Mutations in a minibinder against the Bet v I type allergen from Cannabaceae

Target, Bet v I type allergen: MAQIEKLETQVDVKSSPERFYETYVRKHYLLPKLSPNVLKDVQLISGAWDSVGSVIQYAFVPPGNLSSQIIDSVRVDAIDEKNKSITCTVLDGSESRKYYKYGSFTIQAVEKSEGGGALVKISVQYEKQNEDVPPPTMYTKFAENLFKSTDAYLINKP

Starting binder: MTESEKKEEKLKKKTAKKLREKGYSEDSVEEMFLLIVMAYYELPDPEESNSAIKKKFEKGDVDTDVLRGLAEYVKEKAKGRPKKLMKVFLEVL

Predicted complex (target, then binder):
Amino acid sequence: MAQIEKLETQVDVKSSPERFYETYVRKHYLLPKLSPNVLKDVQLISGAWDSVGSVIQYAFVPPGNLSSQIIDSVRVDAIDEKNKSITCTVLDGSESRKYYKYGSFTIQAVEKSEGGGALVKISVQYEKQNEDVPPPTMYTKFAENLFKSTDAYLINKP
Amino acid sequence: MTESEKKEEKLKKKTAKKLREKGYSEDSVEEMFLLIVMAYYELPDPEESNSAIKKKFEKGDVDTDVLRGLAEYVKEKAKGRPKKLMKVFLEVL
Repeated sequence: MAQIEKLETQVDVKSSPERFYETYVRKHYLLPKLSPNVLKDVQLISGAWDSVGSVIQYAFVPPGNLSSQIIDSVRVDAIDEKNKSITCTVLDGSESRKYYKYGSFTIQAVEKSEGGGALVKISVQYEKQNEDVPPPTMYTKFAENLFKSTDAYLINKP
Repeated sequence: MTESEKKEEKLKKKTAKKLREKGYSEDSVEEMFLLIVMAYYELPDPEESNSAIKKKFEKGDVDTDVLRGLAEYVKEKAKGRPKKLMKVFLEVL
């Protein structure tokens, strides 16, 4: 009895959808420098940062210094340049796979209906290993931090 | 090694010892701490008691009161293995 669940969140950013998407996707390697309290490292294991089929590995830093780094690898499954979205699937061997049988996420930057800037959305689809597993709120909070740090970088760029 | 790192190492060793005494593998200590981190992210921001715990944890203040609050939260909400692990952790704290 497979149960695919969904968790969504979003962040208002001041940067345009185009600028946000361009930096977040093509310059993804900047993230550890922009958000060292959340991400110790990100590595391109194969492919390119902006290519379908690429494999990216994250080394997340959990708060409180109690847990080891959280290592998750993803494959880029789809890129939609027109709609400013990227979809990835979490790969076997990832720490998250201890808790989730399946995980995928889509990040999209959309133009806000008012005030300029963008609304950066992340939608996570997942299946829990068992009933005791909480929803992946830790990962969506990591993403929110990364979005905010990316926006801060873009705003302060000369 | 910082004082914070020494306290963390000591807590990990004490927890692993208690887990072994209860028949769990010592590898369960990493699972236990990750459950604590996940609880931190699950605490609702608007509740004042949960908010206080969250603020302390964000500052890297992982003293006994903070950890006990998070462990009690997981113990109350969870079933099965996570609940049992938290009961063991609370004995250490």

All structures and binding outcomes described here are computed predictions, not measurements.

1. The binder mutations Ile36Val + Tyr41Ala + Phe57Tyr + Gly80Ala lower predicted affinity relative to the starting design. Binder Tyr41, on helix 2, originally packs against target Pro63, Thr137, Met138, Lys141 and Phe142, while binder Phe57, on helix 3, meets target Pro63 and Gly64. Alanine cannot cover the surface that a tyrosine ring does, a likely cause of the loss. The variant cannot be placed reliably on the target, so its contacts are unknown.

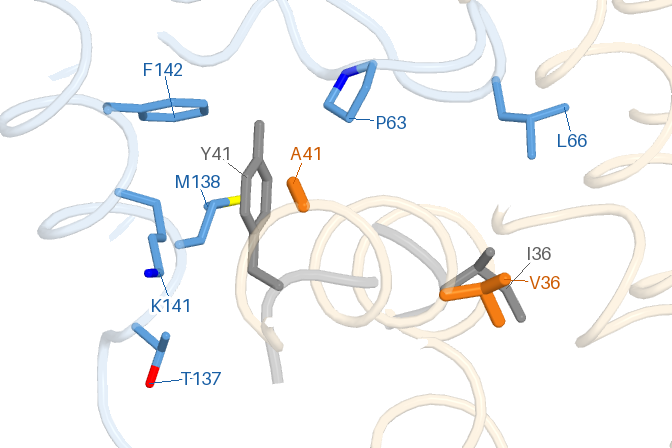
Binder Tyr41Ala + Ile36Val overlaid on the starting pose, with old side chains gray, new ones orange, and target Pro63, Leu66, Met138, Lys141 and Phe142 blue. These views use one predicted model apiece and draw its polar contacts as dashes; the text follows the consensus of the predictions, so the two can differ.

2. With Val37Arg + Phe57Leu, the binder's predicted hold on the target is looser than that of the starting design. Binder Val37, on helix 2, sits against target Pro62, Pro63 and Met138. A long, charged arginine probably suits this nonpolar patch poorly, and Phe57Leu also removes a ring from beside target Pro63. No dependable pose emerges to tell the two effects apart.

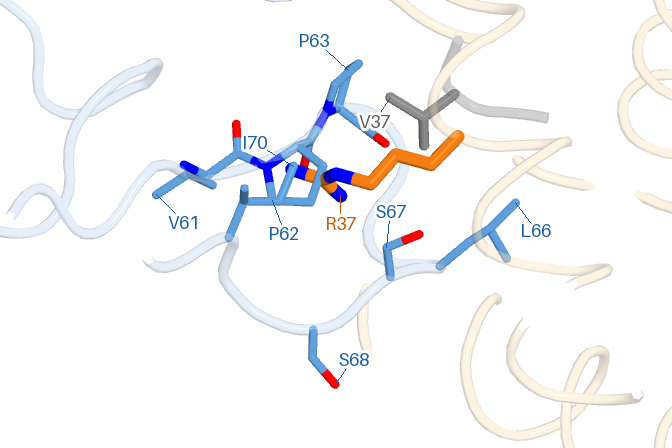
Binder Val37Arg overlaid on the starting pose, near target Pro62, Pro63, Leu66 and Ile70.

3. For the Glu8Lys + Phe33Asp + Tyr41Lys + Glu42Phe variant, the interface is predicted to bind worse. In the starting design, binder Glu8 and Phe33 contact Leu66 in a target loop, and binder Glu42 rests on target Pro134. The new binding geometry is uncertain, but exchanging the rings at binder positions 33 and 41 for charged groups plausibly costs nonpolar packing.

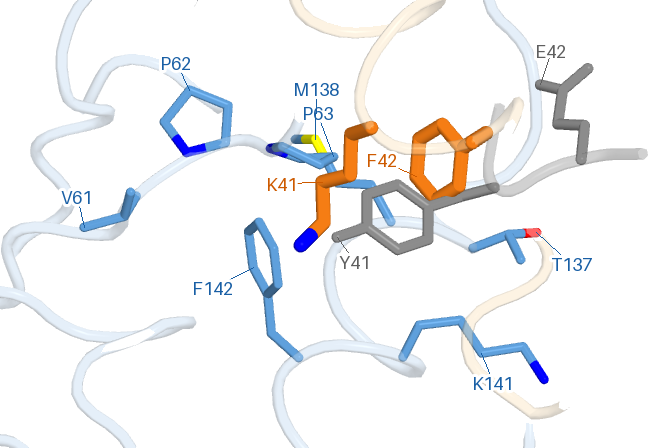
Binder Tyr41Lys + Glu42Phe overlaid on the starting pose, near target Pro63, Thr137, Met138, Lys141 and Phe142.

4. Leu34Tyr + Tyr41Pro brings predicted affinity down. Binder Leu34, on helix 2, packs against target Ile70, Glu95, Tyr99 and Met138, and its backbone hydrogen-bonds to target Ser67. The variant has no trustworthy pose to show how tyrosine fits there. Proline at binder position 41 removes the aromatic ring and, lacking a backbone amide hydrogen, may also distort the helix.

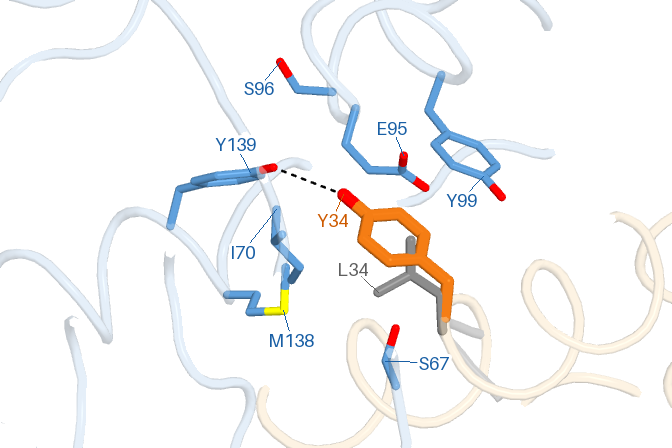
Binder Leu34Tyr with target Ser67, Ile70, Glu95, Tyr99 and Met138.

5. The change Val29Ile + Leu34Tyr + Tyr41Arg + Lys79Ala loosens the binder's modelled hold. Binder Val29 has no stable target contact and Lys79 only grazes target Asp132, so suspicion falls on binder positions 34 and 41. Arginine may be a poor substitute for the tyrosine ring against target Met138 and Phe142, although the variant's placement is unresolved.

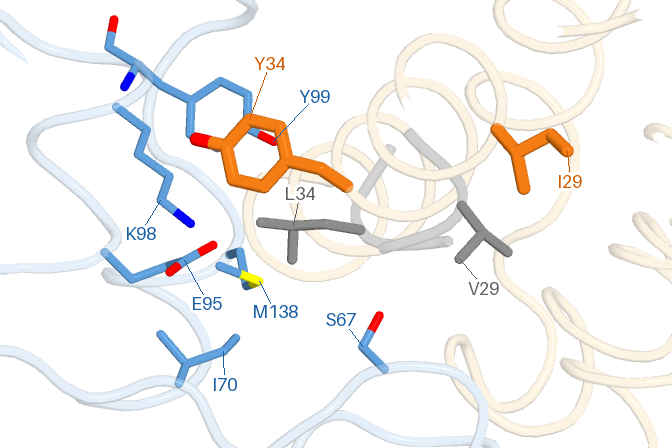
Binder Leu34Tyr + Val29Ile overlaid on the starting pose, near target Ile70, Glu95, Lys98 and Tyr99.

6. The Ser4Tyr + Ile36Asn + Tyr41Met + Lys79Tyr variant is expected to bind worse. Binder Ser4, Ile36 and Lys79 only brush target Asn65, Leu66 and Asp132, respectively, leaving Tyr41 as the main contact residue altered. Methionine is nonpolar but flexible, and may not replace a flat, rigid ring. Asparagine could also weaken helix 2. No reliable complex is available to check either idea.

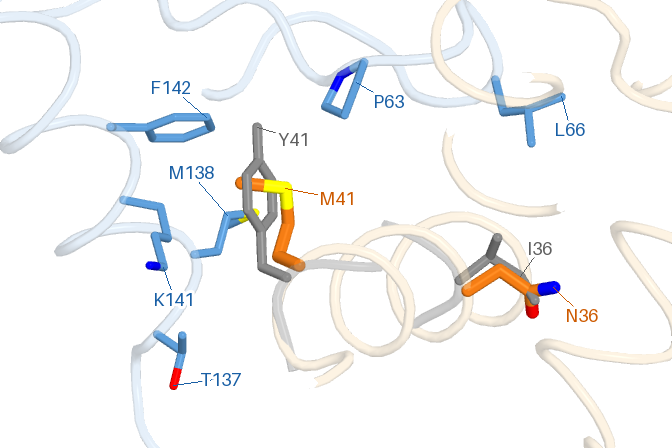
Binder Tyr41Met + Ile36Asn overlaid on the starting pose, near target Pro63, Leu66, Met138 and Phe142.

7. With Ser4Leu + Phe33Asn + Leu34Phe + Lys79Val, computed affinity falls. Binder Phe33, on helix 2, normally lies against target Leu66, and a small polar asparagine would probably cover that leucine less well. The larger side chain at binder position 34 may contribute too, but the variant settles into no clear pose.

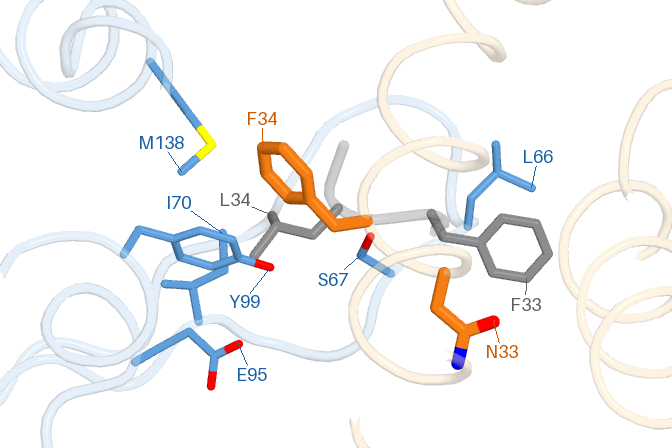
Binder Leu34Phe + Phe33Asn overlaid on the starting pose, near target Leu66, Ser67, Ile70 and Tyr99.

8. Leu11Ile + Leu34Pro + Tyr41Asn + Glu42Pro gives a looser predicted hold. Two prolines enter helix 2, which supplies most of the interface, and the binder's Tyr41 ring is removed as well. A disrupted helix and reduced packing around target Met138 are reasonable inferences, though the bound arrangement is undetermined.

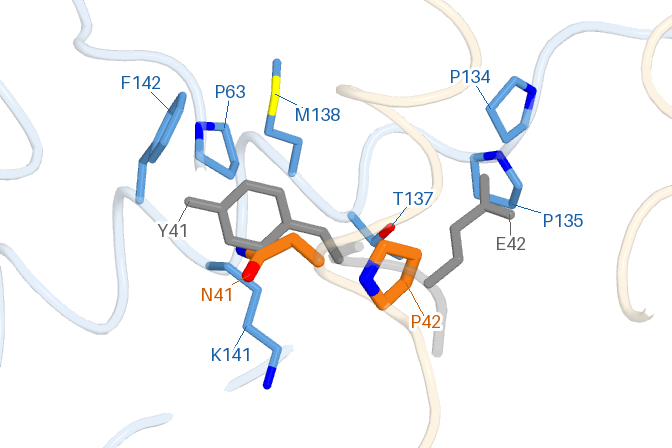
Binder Tyr41Asn + Glu42Pro with target Pro63, Pro134, Thr137, Met138 and Lys141.

9. For Glu8Gln + Tyr41Glu, the modelled interface binds worse. Binder Glu8, on helix 1, packs against target Asn65 and Leu66 and hydrogen-bonds to the Leu66 backbone, roles that glutamine could in principle keep. The likelier liability is a carboxylate on the largely nonpolar surface that binder Tyr41 covers. The new contacts cannot be assigned with confidence.

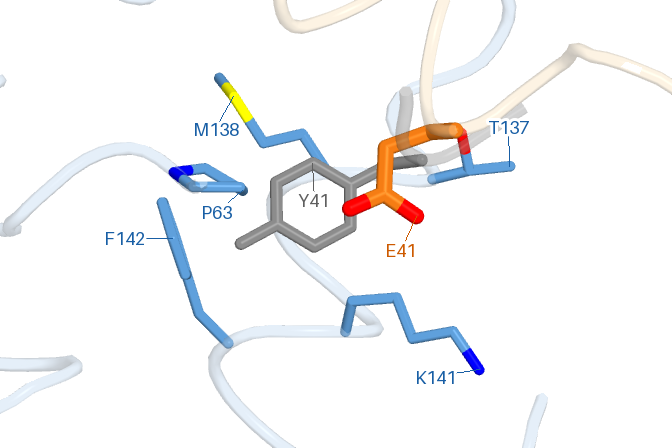
Binder Tyr41Glu with target Pro63, Thr137, Met138, Lys141 and Phe142.

10. Glu8Trp + Glu30Thr reduces predicted affinity. Binder Glu30, on helix 2, hydrogen-bonds to the backbone and side chain of target Ser68. Threonine may be too short to do so, and tryptophan may crowd the target loop at Asn65 and Leu66, but no convincing pose is obtained. The starting design remains the best design so far.

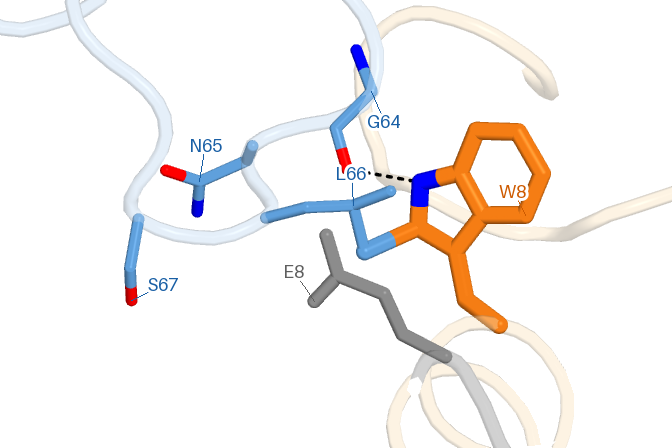
Binder Glu8Trp with target Gly64, Asn65, Leu66 and Ser67.

11. With Glu8Leu + Leu34Lys + Val62Phe + Ala78Tyr, the binder's predicted hold is far tighter. Binder Lys34 gives up leucine's contacts with target Tyr99 and Met138, but still packs against Ile70, forms a salt bridge with Glu95 and hydrogen-bonds to Ser68. A hydrocarbon stem with a charged tip appears to suit this mixed surface, despite the nearby positive charge of target Lys98. Binder Leu8 loses glutamate's hydrogen bond but stays against target Leu66, and binder Phe62 reaches that same leucine, whereas valine met target Gly64. Binder Tyr78 adds a loop contact with target Pro134. Nearby, binder Val37 gains packing with target Leu66, and binder Met38 with target Met138. No single mutation can be credited, and all four are carried forward in the best design so far.

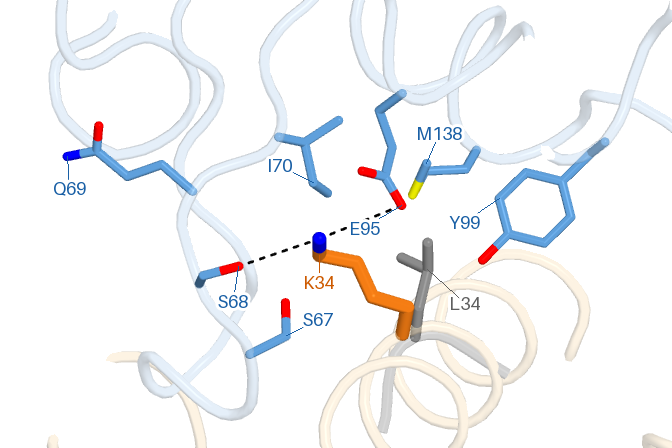
Binder Leu34Lys with target Ser67, Ser68, Ile70, Glu95 and Tyr99.

12. The Glu30Pro + Val37Pro variant is predicted to bind far worse than the round 11 design, which is retained. Proline cannot reproduce the side-chain hydrogen bonds from binder Glu30 to target Ser68, and the second mutation replaces a valine nestled against target Pro62, Pro63 and Leu66. Both prolines fall in helix 2 and probably deform it. No reliable pose is found.

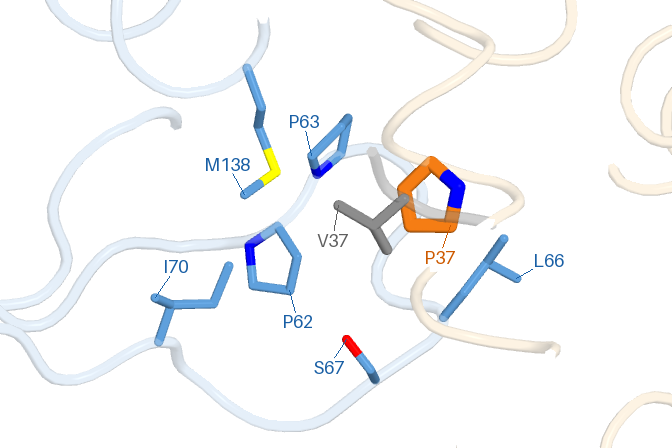
Binder Val37Pro with target Pro62, Pro63, Leu66 and Met138.

13. Ser28Glu + Ile36Leu raises predicted affinity over the round 11 design. Both sites are on helix 2, and their own contacts do not explain the gain: before and after, binder residue 28 has no stable target partner and residue 36 only grazes target Leu66. Elsewhere, binder Leu8 gains packing with target Gly64, and binder Lys12 gains a hydrogen bond to the target Asn65 backbone and packing with Leu66. Binder Leu67 loses contact with that leucine. A small adjustment of helix 1 against the target loop is possible. Both mutations join the best design so far.

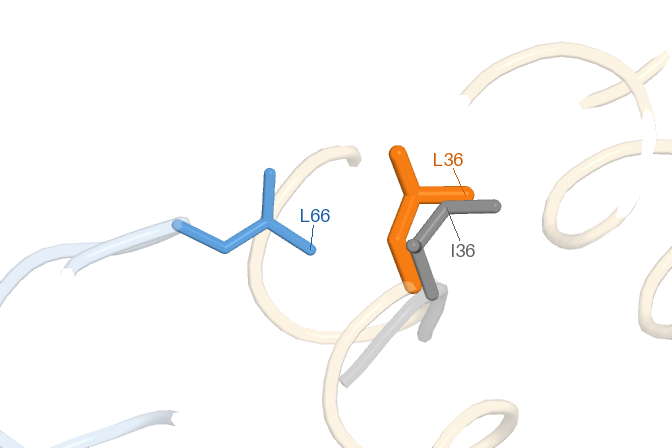
Binder Ile36Leu with target Leu66.

14. The change Lys12Leu + Glu30Asp + Phe33Glu + Tyr78Ser makes the computed hold far looser than in round 13. Binder Leu12 cannot make lysine's hydrogen bonds to the backbone of target Asn65 and Leu66. Binder Glu33 loses the ring's packing against target Leu66 and Ser67, and binder Ser78 no longer holds contact with target Pro134. Binder Asp30 still bonds to the target Ser68 side chain, but loses the backbone bond and lies near the like charge of target Glu95. Any of these could contribute, and none of the mutations is kept.

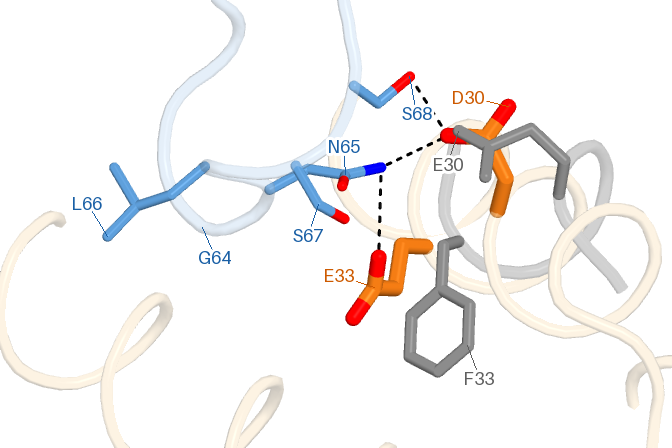
Binder Glu30Asp + Phe33Glu with target Asn65, Leu66, Ser67 and Ser68.

15. For the Met38Leu + Tyr41Arg + Thr64Val + Lys79Ala variant, predicted binding is far worse. In the best design so far, binder Met38 packs against target Tyr99 and Met138, while binder Lys79 rests on target Asp132 and shares a backbone hydrogen bond with it. Branched leucine may fit less well than methionine, alanine offers less packing surface than lysine, and the binder's Tyr41 ring is again absent. The variant's pose is too uncertain to confirm these readings.

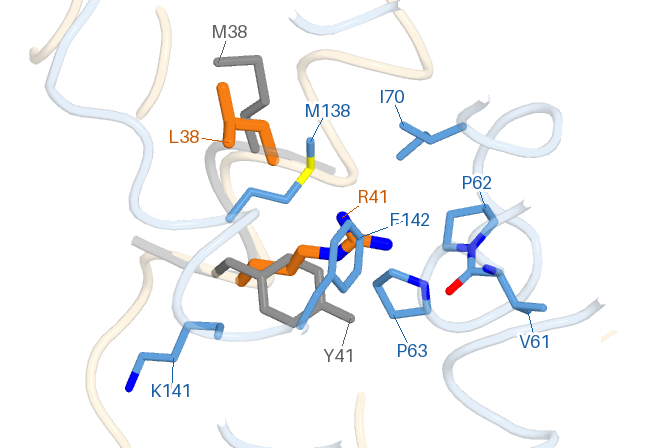
Binder Tyr41Arg + Met38Leu overlaid on the round 13 pose, near target Pro63, Ile70, Met138, Lys141 and Phe142.

16. Lys34Tyr + Tyr41Glu + Leu70Trp + Lys79Pro sends predicted affinity sharply down from that of the best design so far. Binder Tyr34 packs against target Ile70, Glu95, Tyr99 and Met138, so the ring can be accommodated, but the Glu95 salt bridge and Ser68 hydrogen bond disappear. Binder Glu41 touches only target Lys141, giving up Pro63, Met138 and Phe142. Binder Pro79 loses the backbone bond to target Asp132, and binder Lys12, Phe33 and Leu35 also shed contacts. New packing of binder Trp70 against target Leu66 and a hydrogen bond from binder Glu42 to target Thr137 apparently do not compensate.

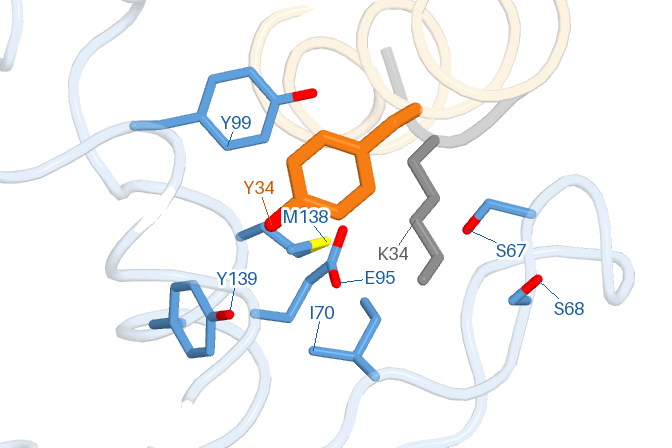
Binder Lys34Tyr with target Ser68, Ile70, Glu95, Tyr99 and Met138.

17. With Glu31Ile + Met38Ala + Tyr40Asn + Tyr78Pro, the expected hold is far looser than that of the round 13 design. Binder Glu31 only skims target Tyr99, but the other mutations shrink side chains that pack directly: binder Met38 against target Tyr99 and Met138, Tyr40 against target Pro63, and Tyr78 against target Pro134. Lost nonpolar coverage is the likely cause, although the variant cannot be positioned reliably.

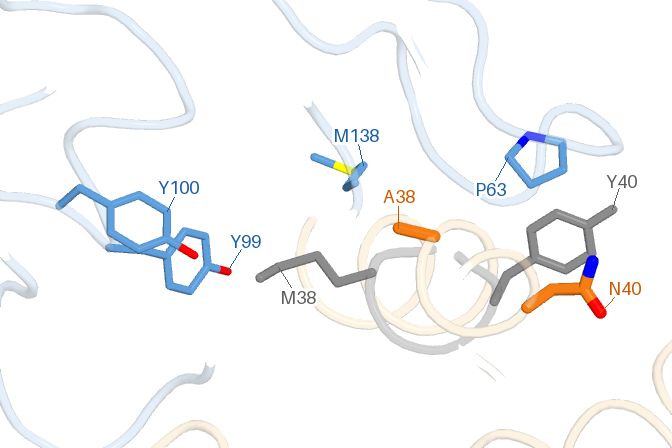
Binder Met38Ala + Tyr40Asn overlaid on the round 13 pose, near target Pro63, Tyr99, Tyr100 and Met138.

The best design overall is that of round 13, carrying Glu8Leu + Ser28Glu + Leu34Lys + Ile36Leu + Val62Phe + Ala78Tyr. It is predicted to bind far better than the starting design, and its interface is modelled with confidence.

Final binder: MTESEKKLEKLKKKTAKKLREKGYSEDEVEEMFKLLVMAYYELPDPEESNSAIKKKFEKGDFDTDVLRGLAEYVKEKYKGRPKKLMKVFLEVL

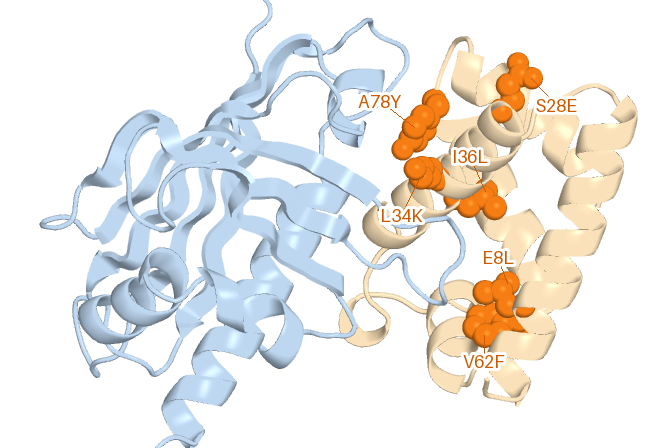
The final complex, with the target pale blue, the binder pale orange and side chains that differ from the start as orange spheres.

The predictions favor a binder whose intact helix 2 lies against both the target loop from Pro62 to Ser68 and the neighboring helical surfaces. On that binder helix, they favor aromatic residues at position 33 for target Leu66, at 40 for target Pro63, and at 41 for target Pro63, Met138, Lys141 and Phe142. A compact nonpolar residue at 37 and methionine at 38 fill the space between. The preferred polar anchors are glutamate at 30 for target Ser68 and lysine at 34 for target Ser68 and Glu95.

Outside helix 2, the favored binder surrounds target Leu66 with nonpolar side chains such as Leu8 and Phe57, and bonds to that loop's backbone through Lys12. Binder Tyr78 and Lys79 meet target Pro134 and Asp132, and binder Asp45 forms a salt bridge with target Lys141. The predictions argue against prolines in helix 2, charges at binder positions 33 and 37, shorter side chains at 30 and 38, and nonaromatic replacements for Tyr41. Because every round combines mutations, each of these preferences is inferred from groups of changes.